Single-residue changes in a minibinder for a STAS/SEC14 protein

The target is a STAS/SEC14 domain-containing protein from Flavobacteriaceae.

Target sequence: MLVINSEIFRKVEKTYHLPVGDLYFFENIAVMQINEGEHASLKSSQYFLKKIYDFYETKNKPYGYISNRVNKYSVEVLDYQKQTDLLPNLSIYGIVAYSQFDSMNIDIEKQFCKMPVSSFNDLDKAYKYVNNYIVNKSNIIDSLIKK

Starting binder sequence: SLEEFLKRLERLIIKPIRALPNGDRERVYLFELKTKDGETVDVELTVFYRVEDGKASRIRKEAKAPMTDEAKEMVAHAFQAIARAYGVSPDLAQ

Folding the sequences together gives this model.
């Protein structure tokens, strides 16, 4: 399901329509929809990584990222680690895949991520799960600081 | 070993699944691997399979790689990793 057709769309705070795809910012979550036929890599993601950094990393708080894979594109798998090195507060990575066979390679992709990676077949469920994870992590951190 | 293979892996591209006219599926993996001498070896691995009862079956491969013993070993490890992800024994794949 596209973000614009989802129940979560009413919670969007910022939208970018980039050559590589559509990027949606929520309070605690960035959602990316890469366009058909693209190549997802560090090189093709530089601009949207900067947008994520400016919106979330400047707050110095945990946040999540969801890859909403509604389109077919190729993936530069080892770039995940390089991307996460640029985003130190990124705490969970969600992948929404709409075919069982597309989801089979997620286990391979997980090997190259430093944070938890979760897979879903429903965007609203992915958003709820990732948001709850971030809220819980933020509460734990606040408890430790307030000592 | 598979762990040693992953340490030599410098690049991996996973292309989207393509449906073939005969009912088979294909997925292309592009690897860049570092040899013991520090050179980069490019491997293109195409995995073919069929969907039967919601499961992948009849998994087979075609590889484009240099014809060296090290490259052949790297291809074997790469295919083993992929076959495990599909839940199929790498010994059944050729």
């Amino acid at each position: 399901m596209l973000v614009i057709n989802s129940e979560i769309f009413r919670k969007v705070e910022k939208t970018y329509h980039l050559p590589v795809g559509d990027l949606y910012f929520f309070e605690n979550i960035a959602v990316m929809q890469i366009n058909e036929g693209e190549h997802a890599s560090l090189k093709s993601s530089q601009y949207f990584l900067k947008k994520i950094y400016d919106f979330y990393e400047t707050k110095n708080k945990p946040y999540g990222y969801i890859s909403n894979r509604v389109n077919k594109y190729s993936v530069e798998v080892l770039d995940y680690q390089k991307q996460t090195d640029l985003l130190p507060n990124l705490s969970i990575y969600g992948i929404v895949a709409y075919s069982q066979f597309d989801s089979m390679n997620i286990d391979i992709e997980k090997q190259f991520c430093k944070m938890p990676v979760s897979s879903f077949n429903d965007l609203d469920k992915a958003y709820k799960y990732v948001n709850n994870y971030i809220v819980n992590k933020s509460n734990i951190i606040d408890s430790l600081i307030k000592k | 070993s598979l762990e040693e293979f992953l340490k030599r892996l410098e690049r991996l591209i996973i292309k989207p699944i393509r449906a073939l006219p005969n009912g088979d599926r294909e997925r292309v993996y592009l690897f860049e691997l570092k040899t013991k001498d520090g050179e980069t070896v490019d491997v293109e691995l195409t995995v073919f399979y069929r969907v039967e009862d919601g499961k992948a079956s009849r998994i087979r491969k075609e590889a484009k790689a240099p014809m060296t013993d090290e490259a052949k070993e790297m291809v074997a490890h790469a295919f083993q990793a992929i076959a495990r992800a599909y839940g199929v024994s790498p010994d059944l794949a050729q």

All structures and binding outcomes here are computed predictions, not measurements.

Arg11, in the binder's first strand, lies against target Glu76 and forms a salt bridge with it. Does R11K push the predicted affinity up or down?

Prediction: Neither direction, it seems, so the starting design remains the current lead. Lys11 only grazes target Glu76 and Leu78, but its positive charge may compensate for the missing salt bridge.

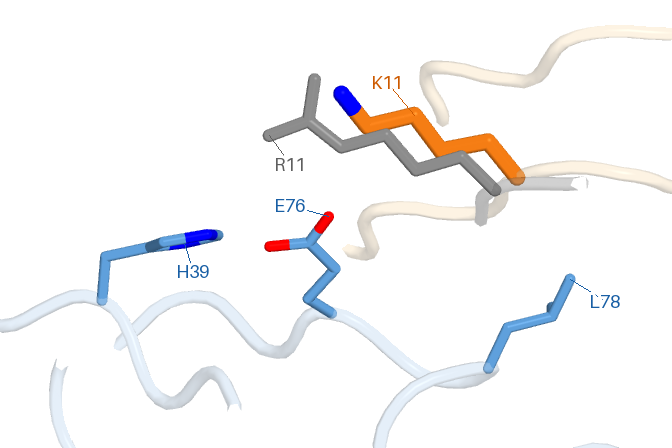
R11K, with the old side chain in gray, the new one in orange, and target His39, Glu76 and Leu78 in blue. The close-ups each come from a single predicted structure, whose polar contacts are dashed; the description keeps to bonds found in a majority of the models.

Ile13, on the same binder strand, rests against target His39 and Glu76. How does I13H look for binding?

Prediction: Poor; modelled binding deteriorates. The mutant cannot be placed reliably on the target, so its contacts are unknown. A polar ring may fit this spot less well than a branched hydrocarbon.

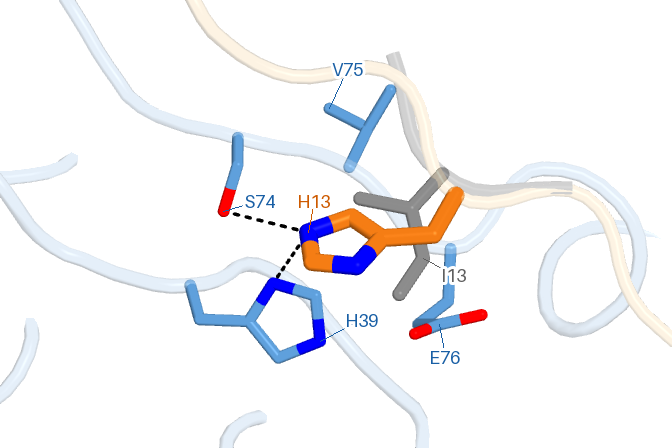
I13H beside target His39, Ser74, Val75 and Glu76.

Pro16 sits in a binder loop, touching target Lys72, Tyr73 and Ser74. Should the P16D mutant be expected to bind worse than the current lead?

Prediction: Yes, worse. No dependable bound structure emerges. Proline restricts the backbone and may hold this loop in a shape that matches the target, which aspartate would not enforce.

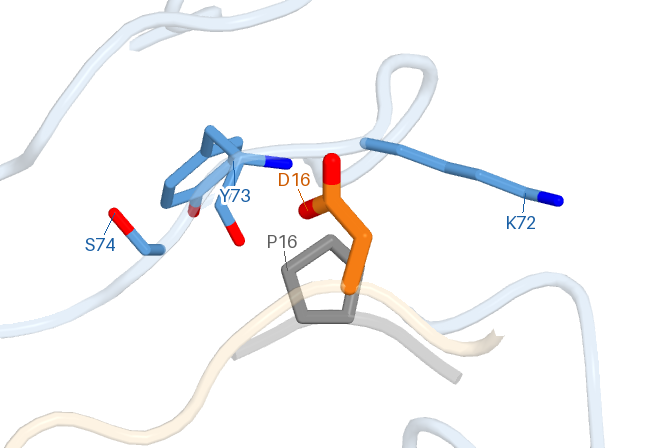
P16D beside target Lys72, Tyr73 and Ser74.

Glu10, in the binder's first strand, makes only glancing contact with target Leu78. What would you expect from E10H?

Prediction: Expect roughly unchanged binding. His10 brushes Leu78 just as lightly, which suggests that this side chain contributes little to the interface.

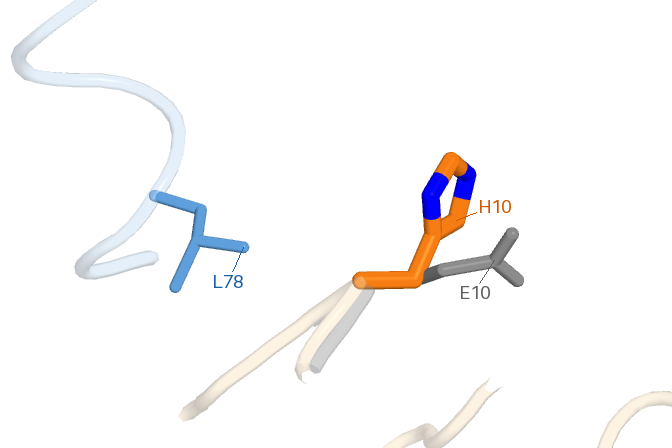
E10H beside target Leu78.

Binder Ile13 lies next to an acidic residue, touching target Glu76 as well as His39. Does I13R move the predicted affinity up or down?

Prediction: Down. Arginine could in principle pair with Glu76, but there is no trustworthy pose to show such a pairing. As with histidine, a larger and more polar side chain seems ill suited here.

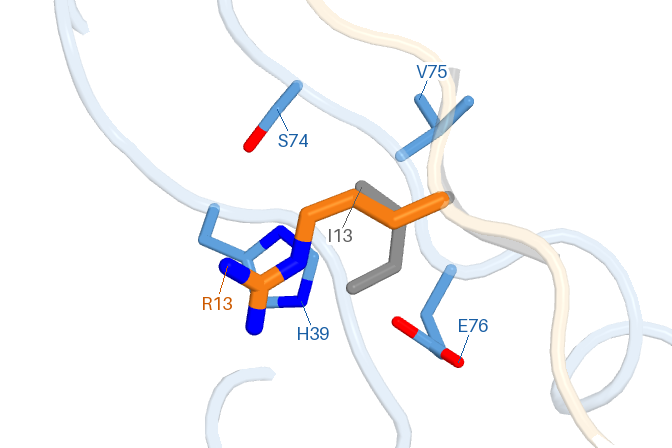
I13R with target His39, Ser74, Val75 and Glu76.

Tyr86, in the binder's second helix, leans on target Met104. How does Y86F look for binding?

Prediction: Unremarkable, with computed binding unchanged. Phe86 keeps the contact with Met104, so the aromatic ring probably does the work and the hydroxyl is dispensable.

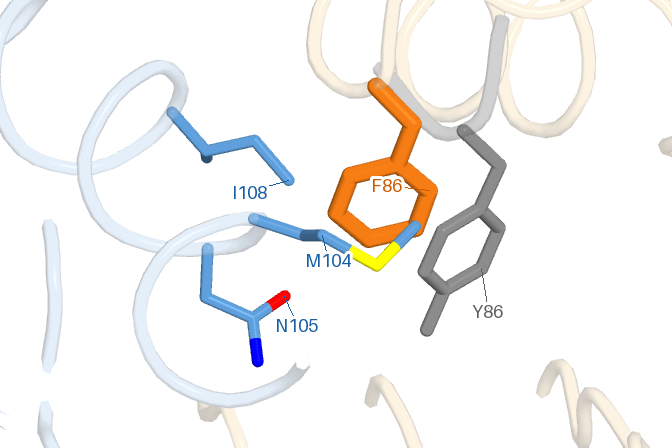
Y86F with target Met104, Asn105 and Ile108.

Leu12, in the binder's first strand, presses against target Val77, and their backbones share a hydrogen bond. Should the L12P mutant be expected to bind worse than the current lead?

Prediction: Yes, far worse. Its position on the target is unresolved. Proline has no amide hydrogen to donate and fits poorly in strands, so it probably disrupts the backbone pairing while also removing leucine's packing.

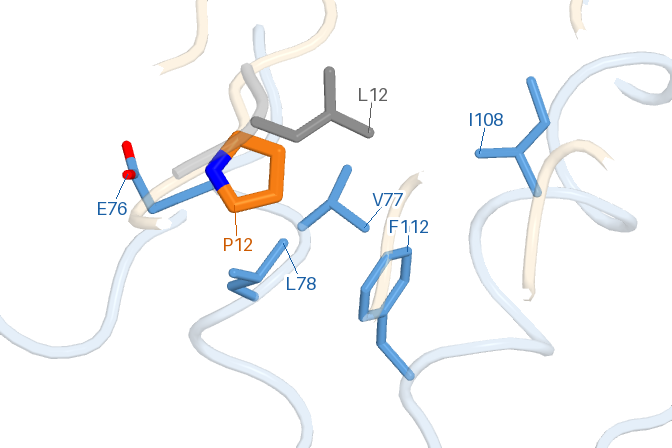
L12P laid onto the current lead's pose, near target Glu76, Val77, Leu78, Ile108 and Phe112.

The current lead still has Leu12, with its backbone bond and side-chain contact to target Val77. What would you expect from L12K?

Prediction: Expect much weaker binding. Again no reliable complex is obtained. Lysine can make the same backbone bonds as leucine, so the side chain appears to matter too, probably because a charge is costly among the target's hydrophobic residues.

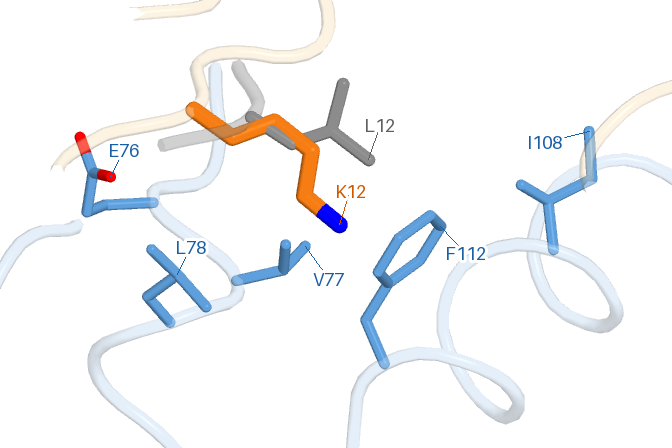
L12K near target Glu76, Val77, Leu78, Ile108 and Phe112.

Binder Arg11 meets target Glu76 through both packing and a salt bridge. Does R11N send the predicted affinity up or down?

Prediction: Down. The bound arrangement is too uncertain to give contacts. Since lysine is tolerated and the short, neutral asparagine is not, this position seems to need positive charge, length or both.

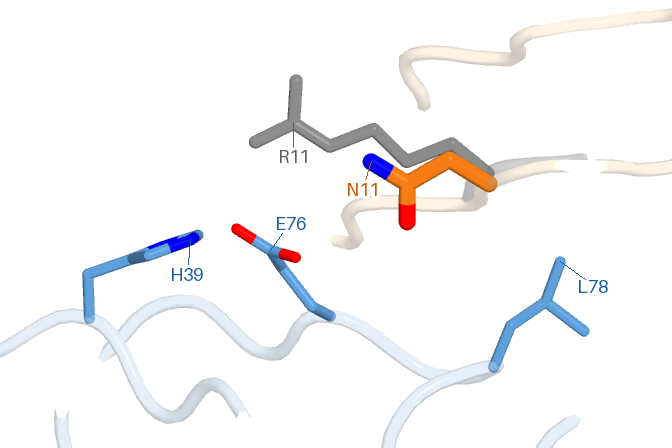
R11N with target His39, Glu76 and Leu78.

Ile13 remains in the binder's first strand, against target His39 and Glu76. How does I13V look for binding?

Prediction: Promising: modelled binding improves, and this mutant becomes the current lead. Val13 touches the same target residues, so the contacts do not explain the gain. Valine keeps the nonpolar, branched shape that suits a strand, and its smaller size may fit more easily.

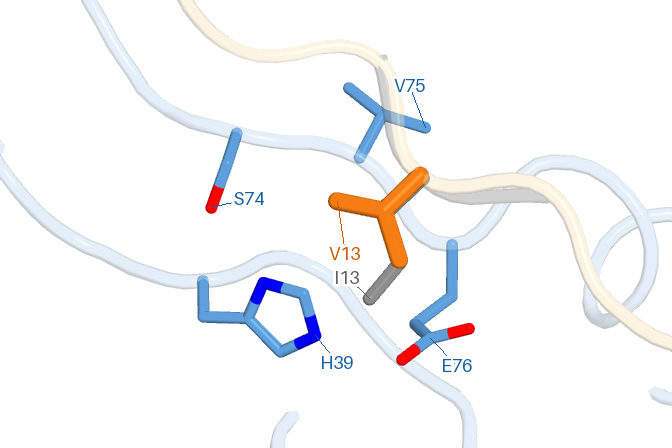
I13V with target His39, Ser74, Val75 and Glu76.

Binder Pro16 faces the target loop made of Lys72, Tyr73 and Ser74. Should adding P16Y be expected to give weaker binding than the current lead?

Prediction: Yes, weaker. Tyr16 still reaches Lys72 and Tyr73 but gives up Ser74, which binder Lys15 now contacts. With both aspartate and tyrosine faring worse, proline's compact, rigid ring is the likely asset.

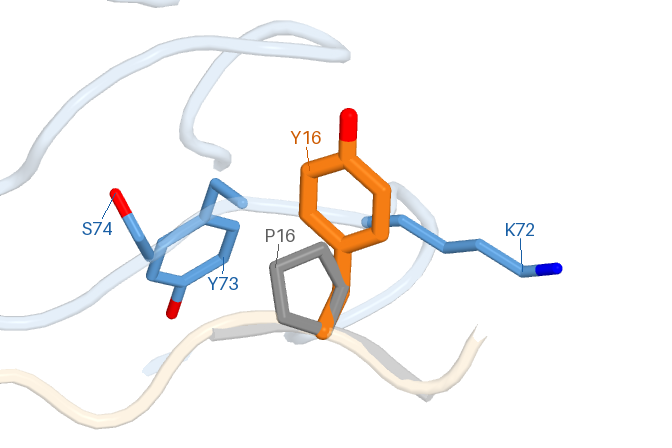
P16Y beside target Lys72, Tyr73 and Ser74.

Ile14, in the binder's first strand, hydrogen bonds backbone to backbone with target Val75 and touches Val77 and Asn105. What would you expect from I14V?

Prediction: Expect about the same binding, and the change is not kept. Val14 retains the backbone bond and Val77 but loses Asn105. Meanwhile binder Leu12 reaches target Phe112, and binder Tyr29 and Ile82 reach target Ile108, which may offset the loss.

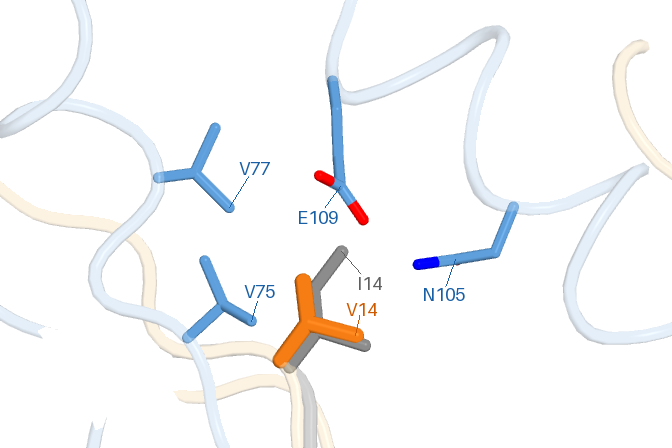
I14V with target Val75, Val77, Asn105 and Glu109.

Ala81, in the binder's second helix, has no consistent contact with the target. Does A81I push the predicted affinity up or down?

Prediction: Up, making I13V+A81I the current lead. Ile81 rests on target Phe112 and forms a hydrogen bond involving the backbone with target Gln111. Binder Leu12 also gains Phe112, and binder Ile14 and Tyr29 gain target Ile108, while binder Arg27 loses its packing against target Asn105. The larger hydrophobic side chain plausibly fills a gap beside the target helix.

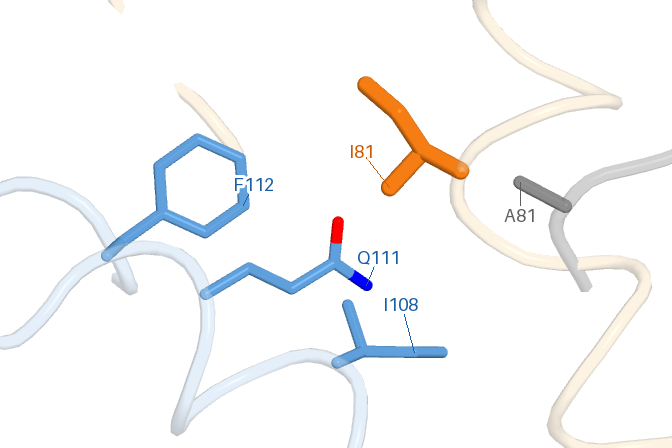
A81I with target Ile108, Gln111 and Phe112.

Binder Leu12 now touches target Phe112 as well as Val77, and keeps its backbone bond to Val77. How does L12V look for binding?

Prediction: Poor; computed binding weakens. Val12 preserves both interactions with Val77 but trades Phe112 for target Leu78. Binder Leu9 loses Leu78, and binder Ile82 loses target Ile108. Hydrophobic character alone seems insufficient here without leucine's reach.

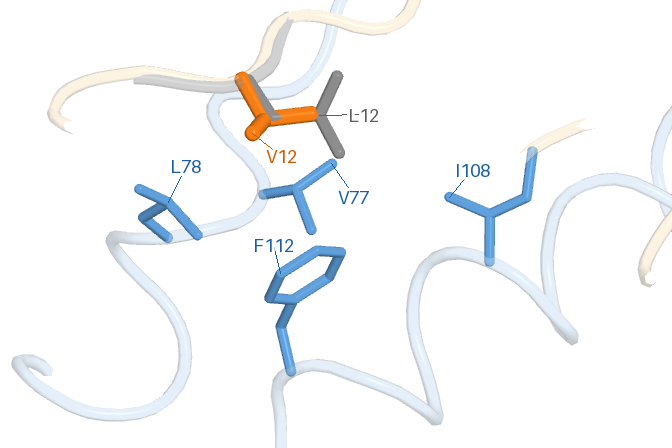
L12V with target Val77, Leu78, Ile108 and Phe112.

Ile17, in a binder loop, lies against target Phe101 and Asp102. Should the I17V mutant be expected to bind worse than the current lead?

Prediction: No, about the same, and Ile17 stays. Val17 only skims target Lys72 and Asp102, and binder Ile82 parts from target Ile108. The lost contacts apparently count for little.

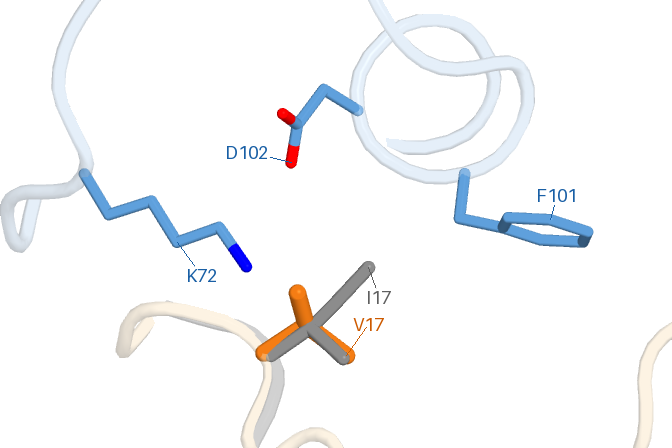
I17V with target Lys72, Phe101 and Asp102.

In the I13V+A81I binder, Leu12 pairs with the backbone of target Val77 and nestles against Val77 and Phe112. What would you expect from L12P in this setting?

Prediction: Expect far weaker binding. The mutant has no credible docked structure. The changes at binder positions 13 and 81 evidently cannot make up for what is probably a disrupted strand pairing and a lost hydrophobic anchor.

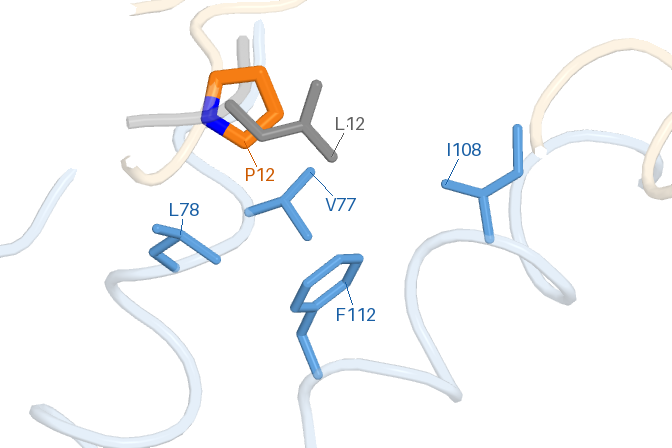
L12P laid onto the current lead's pose, near target Val77, Leu78, Ile108 and Phe112.

Lys15, in the loop after the binder's first strand, just brushes target Ser74. Does K15H shift the predicted affinity up or down?

Prediction: Neither, it seems, and Lys15 stays. His15 has the same faint contact with Ser74, as might be expected of a peripheral position. Binder Ile82 loses target Ile108 at no apparent cost.

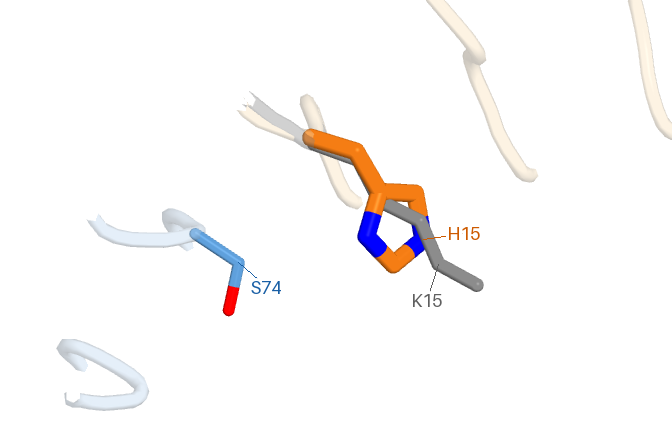
K15H beside target Ser74.

Lys55, in the binder's fifth strand, makes marginal contact with target Phe101. How does K55Y look for binding?

Prediction: Promising: modelled binding improves, and the change is carried forward. Tyr55 itself has no persistent contact with the target. Elsewhere, binder Ile14 exchanges target Ile108 for Glu109, binder Ile17 gains target Lys72, and binder Arg25 gains target Phe101 as binder Val51 loses it. The benefit may be indirect, but these contacts do not establish its cause.

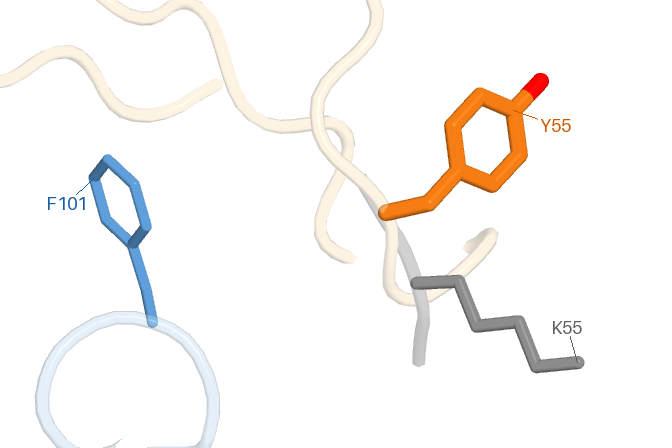
K55Y beside target Phe101.

The best design in the series is I13V+A81I+K55Y. It is predicted to bind far better than the start, and its interface is modelled with confidence.

Final binder sequence: SLEEFLKRLERLVIKPIRALPNGDRERVYLFELKTKDGETVDVELTVFYRVEDGYASRIRKEAKAPMTDEAKEMVAHAFQIIARAYGVSPDLAQ

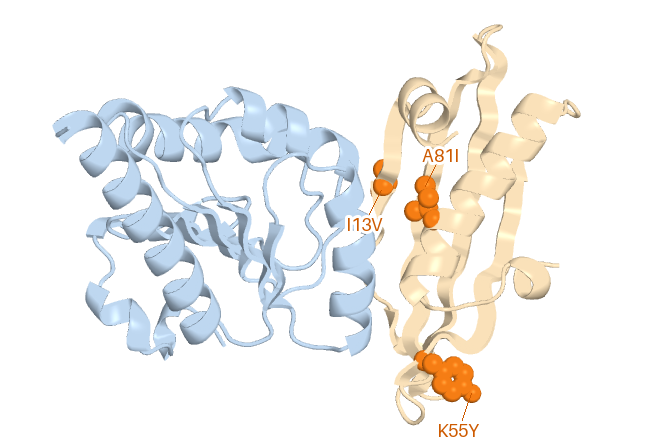
The whole final complex, with the target in pale blue, the binder in pale orange, and the side chains of I13V+A81I+K55Y as orange spheres.

Against this target, the predictions favor a binder strand whose positions 12 and 14 pair with the backbones of target Val77 and Val75. Leucine is the best residue tried at binder position 12, where it reaches target Val77 and Phe112, while position 14 accepts isoleucine or valine. Around them, the predictions favor a long, positive side chain at binder position 11 near target Glu76, a small branched valine at 13, and proline at 16 against target Lys72, Tyr73 and Ser74.

They also favor largely hydrophobic cover for the target's helical residues. In the final model, binder Leu6 and Leu9 meet target Phe112, binder Ile82 and Ala85 meet target Ile108, and binder Tyr86, where phenylalanine also serves, meets target Met104. Binder Ile17, Arg25, Arg27, Val47, Tyr49 and Tyr86 surround target Phe101. Polar links join binder Arg27, Tyr29 and Tyr49 to target Asp102, Asn105 and Gln100 respectively, though no mutant tests them. Binder Val13, Ile81 and Tyr55 each improve predicted binding, yet none is among the steady contacts of the final model, so their roles are uncertain.

Binder positions 10, 15 and 17 tolerate the one replacement tried at each. The predictions argue most strongly against proline or lysine at position 12, and also against shortening it to valine, placing asparagine at 11, putting large polar residues at 13, or exchanging Pro16 for aspartate or tyrosine.